What shaped a minibinder's predicted grip on QueH

A phenylalanine on a helix of the epoxyqueuosine reductase QueH, from Eubacteriales, marked the target site, with polar and charged side chains spread around it. The starting design was a 91-residue minibinder that laid its second and third helices against this surface. All structures and outcomes here were computed from predicted interfaces, not measured.

Target sequence: MSDKKLLLHICCAPCATGVIQKLKNDGGFLITGYYYNPNIHPTEENNARRNSVKALAEDENIHVIYSDLVMVNYWKENLEGKKERRCNFCYSIRINQAAKTAAENGFEAFSTSLLISPWQDHEKVRRIAETACKKYGIEFVYQDFRPFYRQGKNEAYRRGYYLQKYCGCIFSYNESDHKKKPIYTHWD

Starting binder: GVAEAIRRLFELLKSGLSPEEKFAAFLEIMTDIFEKEPNNISKKQFKKLLKLYDVFFKQFDKVFGGDDDYDDDDDDFDDLDLDDFDDDDDN

A model of the two together, with the target as the first chain:
């Protein structure tokens, strides 16, 4: 029996660590990652997150496809306002592009590391992913990965991955009270 | 281009498709814009895309029992028409 080819949308290394470990424990999947997060601001933060995903790919012995698309100016200029609206749009764009990529590149299944986050709207992420996968004719592998969040973060810490202090966009940076929040030299 | 995609979205809004089908089609068109012309979307066009997103997502979210706390802020799409967002006026 051959493993099912699954594309996993990766938002960050700590979240992806927990999801990948859970999926590997289940068995039956050949996992390829897809890093697509055009919302992340500033460039220094995106670089830190992407570099940790590269380390994760080596440690897990998986291939990861990376997108360099950055659309921060559209977020900055147009998405000021209610967090829920901003985040729902952000989920929609990232998930839909990743599901489309999975279908176009011959993957049999799709999931997203966004499903592990205790900070994001789990049901919105789930329903957006269901809709996108139905549209593109690809299997959505849904699991509630939230119980594995702490385990994944602890492993990411042990492995030395970058541990983010805000969701990724400039509005989430300004809203974050995290005491270890980075101070950047440039905001492009 | 982006102006043609926006015209397609207005036609999609008027269609008889289900809310889920409309939302999926919106996301496909939006993804095509971002893939093909990521830096060629005017500020006016992006605002219009976001207003359209709000309409499609709200209809989609109601089908799945979504929270409608935003009805007063996001339900005023009766004023959406092509006069304010004529694709020929992008330049």
């Amino acid at each position: 029996m051959s493993d099912k080819k699954l594309l996993l949308h990766i938002c960050c290394a700590p979240c992806a660590t927990g999801v990948i470990q859970k999926l590997k424990n289940d068995g039956g999947f050949l996992i390829t990652g897809y890093y697509y997060n055009p919302n992340i601001h500033p460039t220094e933060e995106n670089n830190a997150r992407r570099n940790s995903v590269k380390a994760l790919a080596e440690d897990e012995n998986i291939h990861v496809i990376y997108s360099d698309l950055v659309m921060v100016n559209y977020w900055k200029e147009n998405l000021e306002g209610k967090k829920e609206r901003r985040c729902n749009f952000c989920y929609s764009i990232r998930i839909n592009q990743a599901a489309k990529t999975a279908a176009e590149n011959g993957f049999e299944a799709f999931s997203t590391s966004l499903l592990i986050s205790p900070w994001q709207d789990h049901e919105k992420v789930r329903r957006i992913a269901e809709t996108a996968c139905k549209k593109y004719g690809i299997e959505f592998v849904y699991q509630d990965f939230r119980p594995f969040y702490r385990q994944g973060k602890n492993e990411a810490y042990r492995r030395g991955y970058y541990l983010q202090k805000y969701c990724g966009c400039i509005f989430s940076y300004n809203e974050s009270d995290h005491k270890k929040k980075p101070i950047y030299t440039h905001w492009d | 281009g982006v102006a043609e995609a926006i015209r397609r979205l207005f036609e999609l809004l008027k269609s008889g498709l289900s809310p889920e089908e409309k939302f999926a089609a919106f996301l496909e068109i939006m993804t095509d814009i971002f893939e093909k012309e990521p830096n060629n979307i005017s500020k006016k066009q992006f605002k219009k895309l976001l207003k359209l997103y709000d309409v499609f997502f709200k209809q989609f979210d109601k089908v799945f029992g979504g929270d409608d706390d935003y009805d007063d802020d996001d339900d005023d799409f009766d004023d959406l028409d092509l006069d304010d967002f004529d694709d020929d006026d992008d330049n």

In the starting model, the binder's Met30, Phe46, Leu50 and Tyr53 gathered around that phenylalanine, the target's Phe89. A script chose the changes, all of them in the binder. Each design was made from the best one so far, called the template, and replaced it only by ranking higher.

1. The predicted grip of the Thr31Ser variant on the target tightened. On the binder's second helix, Thr31 had hydrogen-bonded to the target's Asn96 and rested against Gln97, whereas serine hydrogen-bonded to both. Dropping the methyl group may have freed the hydroxyl to reach both amides. Although the binder's Tyr53 and Phe57 lost some packing, this design became the template.

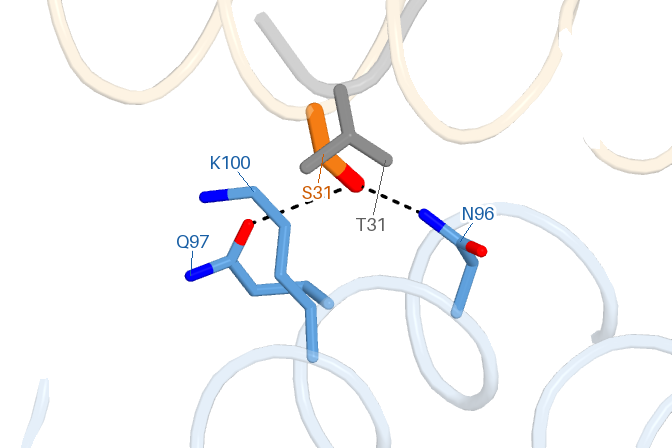
Thr31Ser, with the old side chain in gray, the new one in orange and the target's Asn96, Gln97 and Lys100 in blue. Throughout, dashed lines are the polar contacts of just the one model drawn; a bond that most other predictions lack is treated as absent in the text.

2. Modeling suggested that, upon Asp84Ala/Phe85Tyr, the binder retained its affinity for the target. Both positions lay in the binder's acidic tail and made no lasting target contact before or after, although the pose shifted.

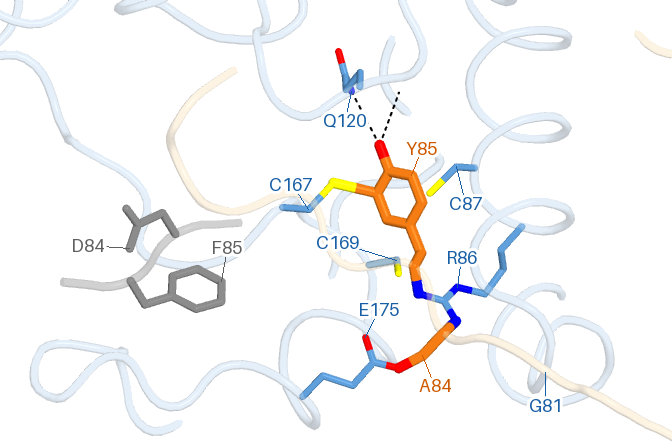
Asp84Ala/Phe85Tyr, with the old binder laid onto the new pose, near target residues including Arg86, Cys87 and Gln120.

3. In this binder, Glu35Gln did not appreciably alter predicted binding. Glu35, on the second helix, had hydrogen-bonded to the target's Gln97 and formed a salt bridge with Lys100, but also sat near the like-charged Glu104. Glutamine still leaned on Gln97 and hydrogen-bonded to the target's Tyr36 instead. Losing an attraction and a repulsion together plausibly evened out.

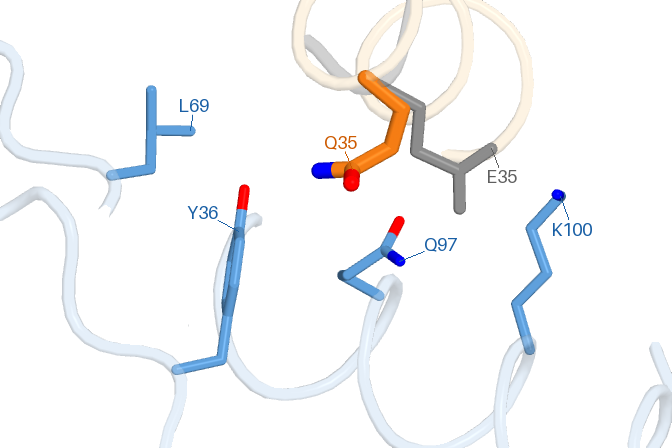
Glu35Gln with the target's Tyr36, Leu69, Gln97 and Lys100.

4. Benchmarked against the template, the Ala24Val/Ala25Ile variant ranked lower for predicted binding. Ala24 had rested on the target's Lys135, which Ala25 only grazed. Valine reached Thr131, Ala132 and Tyr136 as well, and isoleucine settled against Lys135. But the pose shifted, and the binder's Glu35 lost its hold on the target's Gln97. The added bulk may have nudged the second helix out of place, though neither change was tested alone.

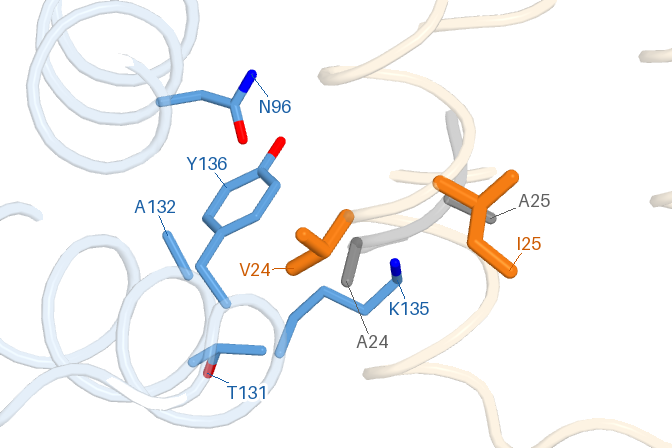
Ala24Val/Ala25Ile with the target's Thr131, Ala132, Lys135 and Tyr136.

5. The modeled grip of the Asp84Glu/Asp87Ser variant neither tightened nor loosened. The pose moved, but neither the old nor the new tail residues engaged the target consistently.

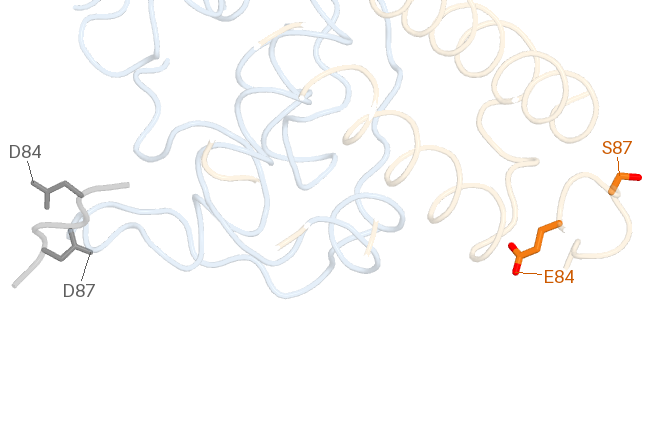
Asp84Glu/Asp87Ser, with the old binder laid onto the new pose and no target residue close enough to be drawn.

6. Modeling suggested that, upon Tyr53Ile, the binder lost much of its affinity. From the third helix, Tyr53 had lain against the target's Phe89 and hydrogen-bonded to the backbone of Asn88 and Phe89. With isoleucine, the binder could not be placed reliably. A short, branched side chain offers neither a ring nor a hydroxyl, so the loss probably reflected a missing anchor.

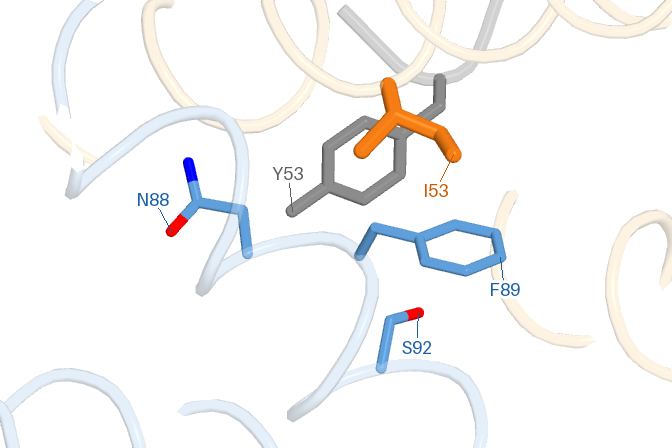
Tyr53Ile with the target's Asn88, Phe89 and Ser92.

7. Pro38Tyr left predicted binding essentially unaltered. In the loop between the binder's contacting helices, tyrosine did what proline had done, touching the target's Leu69 and making a backbone hydrogen bond to Tyr74. A bond made through the backbone can survive a side-chain swap, which may explain the tolerance.

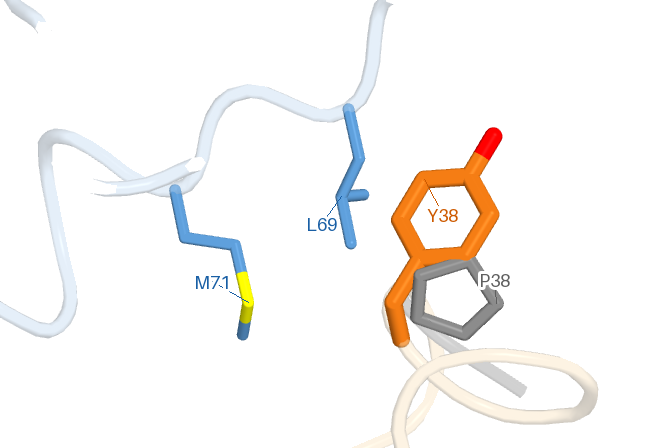
Pro38Tyr with the target's Leu69 and Met71.

8. Compared with the template, the Phe23Trp variant ranked lower for modeled binding. Phe23, on the second helix, had only brushed the target's Ser92 and Ile128, while tryptophan pressed against Ser92. The pose shifted, and the binder's Tyr53 traded its hydrogen bond to the backbone of the target's Asn88 for one to that of Arg85. The larger ring may have disturbed the tyrosine's seating.

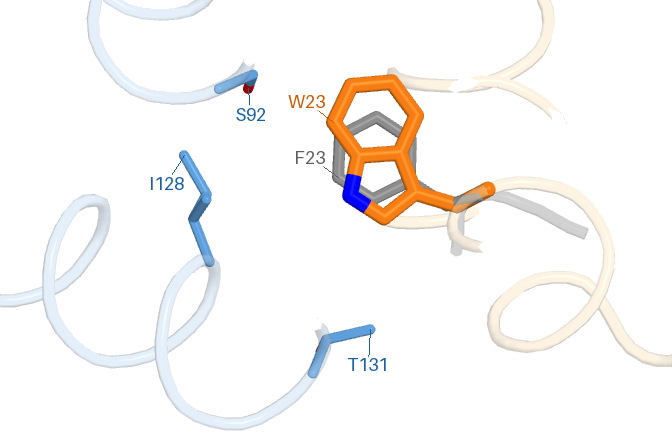
Phe23Trp with the target's Ser92, Ile128 and Thr131.

9. The computed grip of the Phe46Tyr/Asp88Asn variant loosened. Phe46, on the third helix, had nestled among the target's Tyr74, Asn78 and Phe89, and tyrosine no longer touched Phe89. The binder's Pro38 also lost its backbone bond to the target's Tyr74. Binder position 88, in the tail, had no lasting contact either way. A hydroxyl ill suited to this aromatic patch was the likelier cause, but it was not isolated.

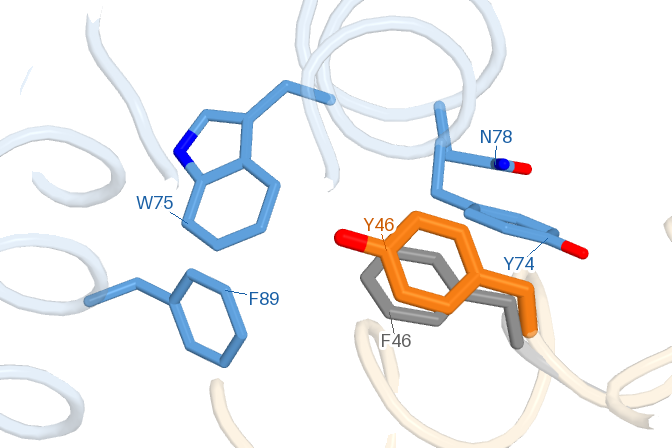
Phe46Tyr with the target's Tyr74, Trp75, Asn78 and Phe89.

10. Modeling suggested that, upon Glu20Tyr/Asp79Glu, the binder lost affinity. In the template, Glu20 on the second helix only skimmed the target's Thr131 and Lys134, and tyrosine skimmed just Thr131. Binder position 79, on the fourth helix, made no stable contact. Removing a negative charge near a lysine may have mattered, but such faint contacts explained little.

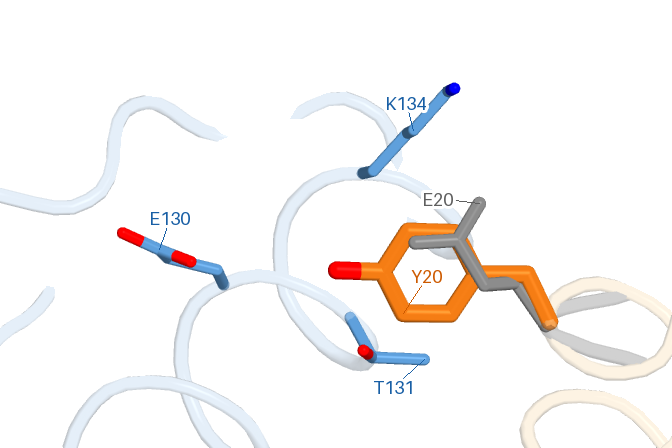
Glu20Tyr with the target's Glu130, Thr131 and Lys134.

11. In this binder, Glu28Asp/Phe34Leu boosted predicted binding. Both positions lay on the second helix. Glu28 had rested on the target's Lys135 and Tyr136, with a salt bridge to Lys135. The shorter aspartate kept that packing, hydrogen-bonded to Tyr136 and paired with Lys100, which the binder's Asp32 released. Leucine covered the target's Met71 and Ile93, as phenylalanine had. In the shifted pose, the binder's Lys43 gained a salt bridge to the target's Glu77, and Tyr53 regained contact with Ser92. The credit could not be divided, and both changes joined Ser31 in the new template.

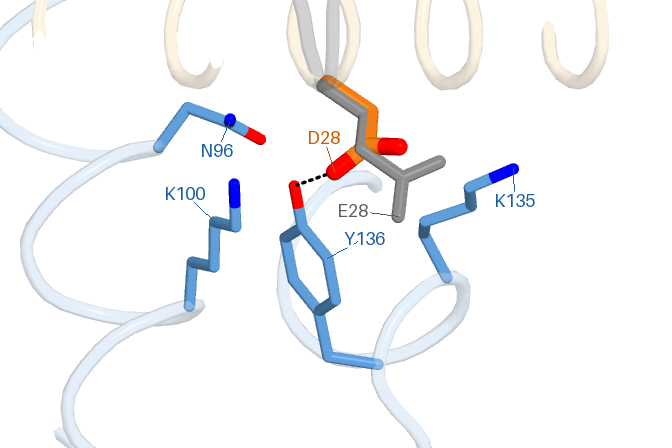
Glu28Asp with the target's Asn96, Lys100, Lys135 and Tyr136.

12. Benchmarked against this template, the Glu35Gln variant ranked about equally for predicted binding. Glutamine again gave up the salt bridge to the target's Lys100, escaped repulsion from Glu104 and hydrogen-bonded to Tyr36. The binder's Asp32 recovered its link to Lys100, while Ser31 lost its bond to Gln97, apparently another even trade.

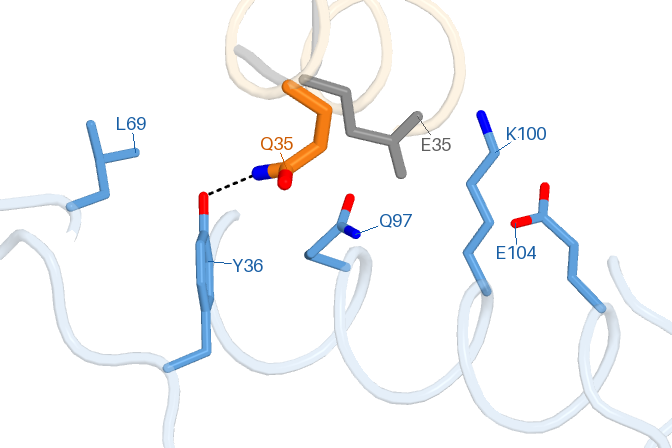
Glu35Gln with the target's Tyr36, Gln97, Lys100 and Glu104.

13. The predicted grip of the Leu27His/Phe57Arg variant loosened sharply. Leu27, on the second helix, had lain against the target's Ser92 and Asn96, with a backbone hydrogen bond to Asn96. Phe57, on the third, had covered Asn88 and Lys124. No trustworthy pose emerged for the variant. Both changes put polar groups in place of hydrophobic packing, and arginine brought a positive charge toward a lysine, so either could have been responsible.

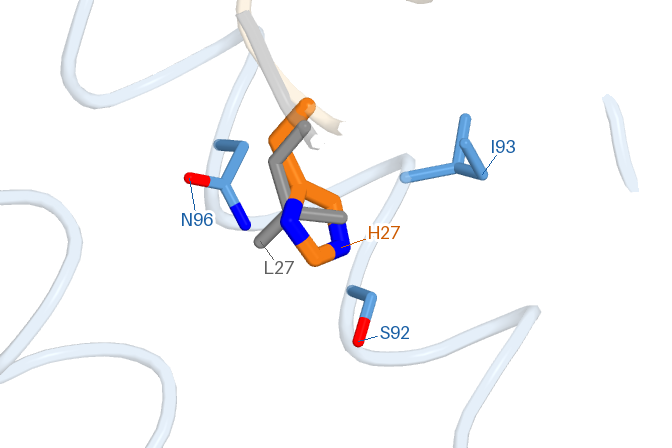
Leu27His with the target's Ser92, Ile93 and Asn96.

14. Modeling suggested that, upon Leu50Ile, the binder kept its affinity. On the third helix, isoleucine preserved leucine's contacts with the target's Leu79 and Phe89 but not Asn78. The binder's Ser31 and Glu35 lost their bonds to Gln97, while Asp32 paired with Lys100. Keeping the hydrophobic contacts seemed to suffice.

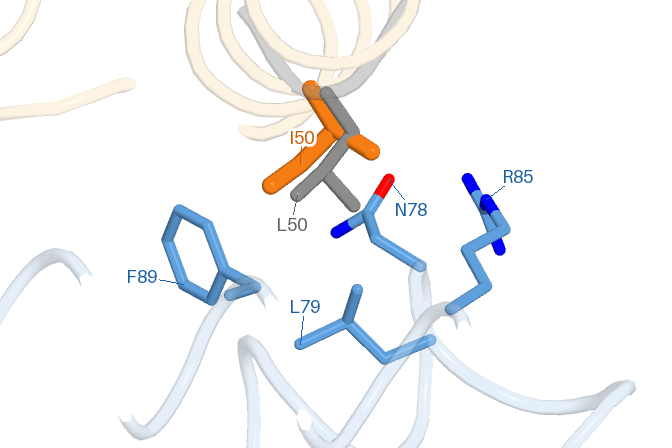
Leu50Ile with the target's Asn78, Leu79, Arg85 and Phe89.

15. Leu27His/Asp28Met greatly reduced computed binding. Histidine still touched the target's Ser92 and Asn96 but lacked the backbone bond to Asn96. Methionine kept aspartate's packing on Lys135 and Tyr136, yet could not replace its salt bridge to Lys100 or hydrogen bond to Tyr136. The binder's Ser31 and Tyr53 also lost bonds, to Asn96 and the Phe89 backbone respectively. His27 had now appeared in two steep predicted losses, making it suspect, though it was never tried alone.

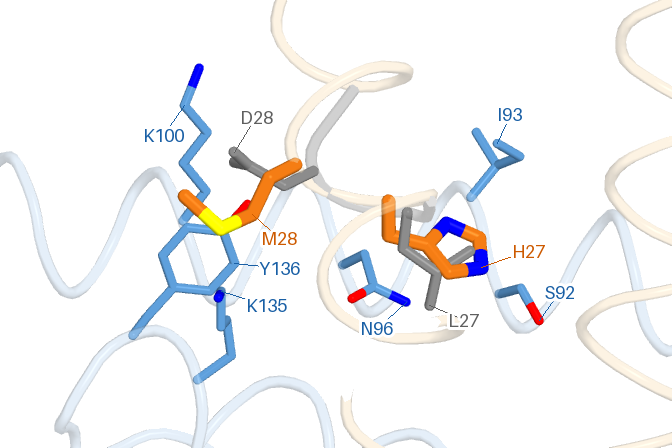
Leu27His/Asp28Met with the target's Ser92, Asn96, Lys100, Lys135 and Tyr136.

16. Set against the template, the Asp74Tyr variant ranked about the same for predicted binding. The pose shifted, but this position on the binder's fourth helix made no persistent target contact with either side chain.

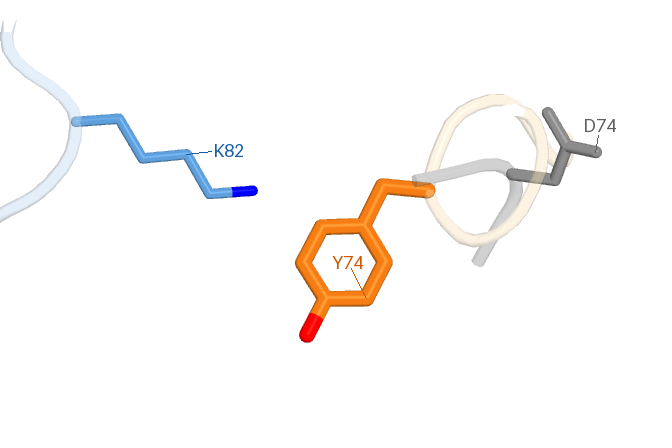
Asp74Tyr with the target's Lys82.

The best design overall was design 11, carrying Glu28Asp/Thr31Ser/Phe34Leu. It ranked above the start for predicted binding, with a confidently modeled interface.

Final binder: GVAEAIRRLFELLKSGLSPEEKFAAFLDIMSDILEKEPNNISKKQFKKLLKLYDVFFKQFDKVFGGDDDYDDDDDDFDDLDLDDFDDDDDN

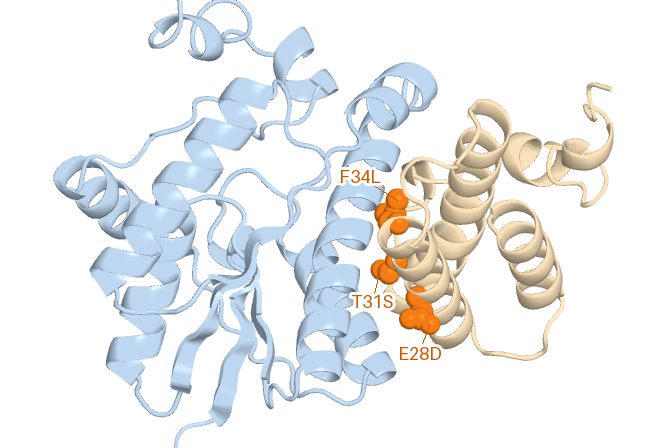
The final complex, with the target in pale blue, the binder in pale orange and the side chains that differ from the start as orange spheres.

For this target, the predictions favored hydrophobic cover around Phe89: tyrosine at binder position 53, whose hydroxyl could reach the target's backbone, phenylalanine at 46, and leucine or isoleucine at 50. They also favored keeping Leu27 and Phe57, with leucine sufficient at 34 for the target's Met71 and Ile93, though these were only changed in pairs.

Along the polar stretch, the models preferred short side chains: serine at binder position 31 for the target's Asn96 and Gln97, and, alongside Leu34, aspartate at 28 for Lys100 and Tyr136. The binder's Glu20, Lys43, Asp54 and Asp61 met opposite charges on the target's Lys134, Glu77, Arg85 and Lys124. Binder position 35 accepted glutamate or glutamine, position 38 accepted proline or tyrosine, and designs changing only the tail or fourth helix made little predicted difference. The predictions argued against extra bulk around binder positions 23 to 25, against polar replacements at the hydrophobic contacts, and especially against giving up Tyr53.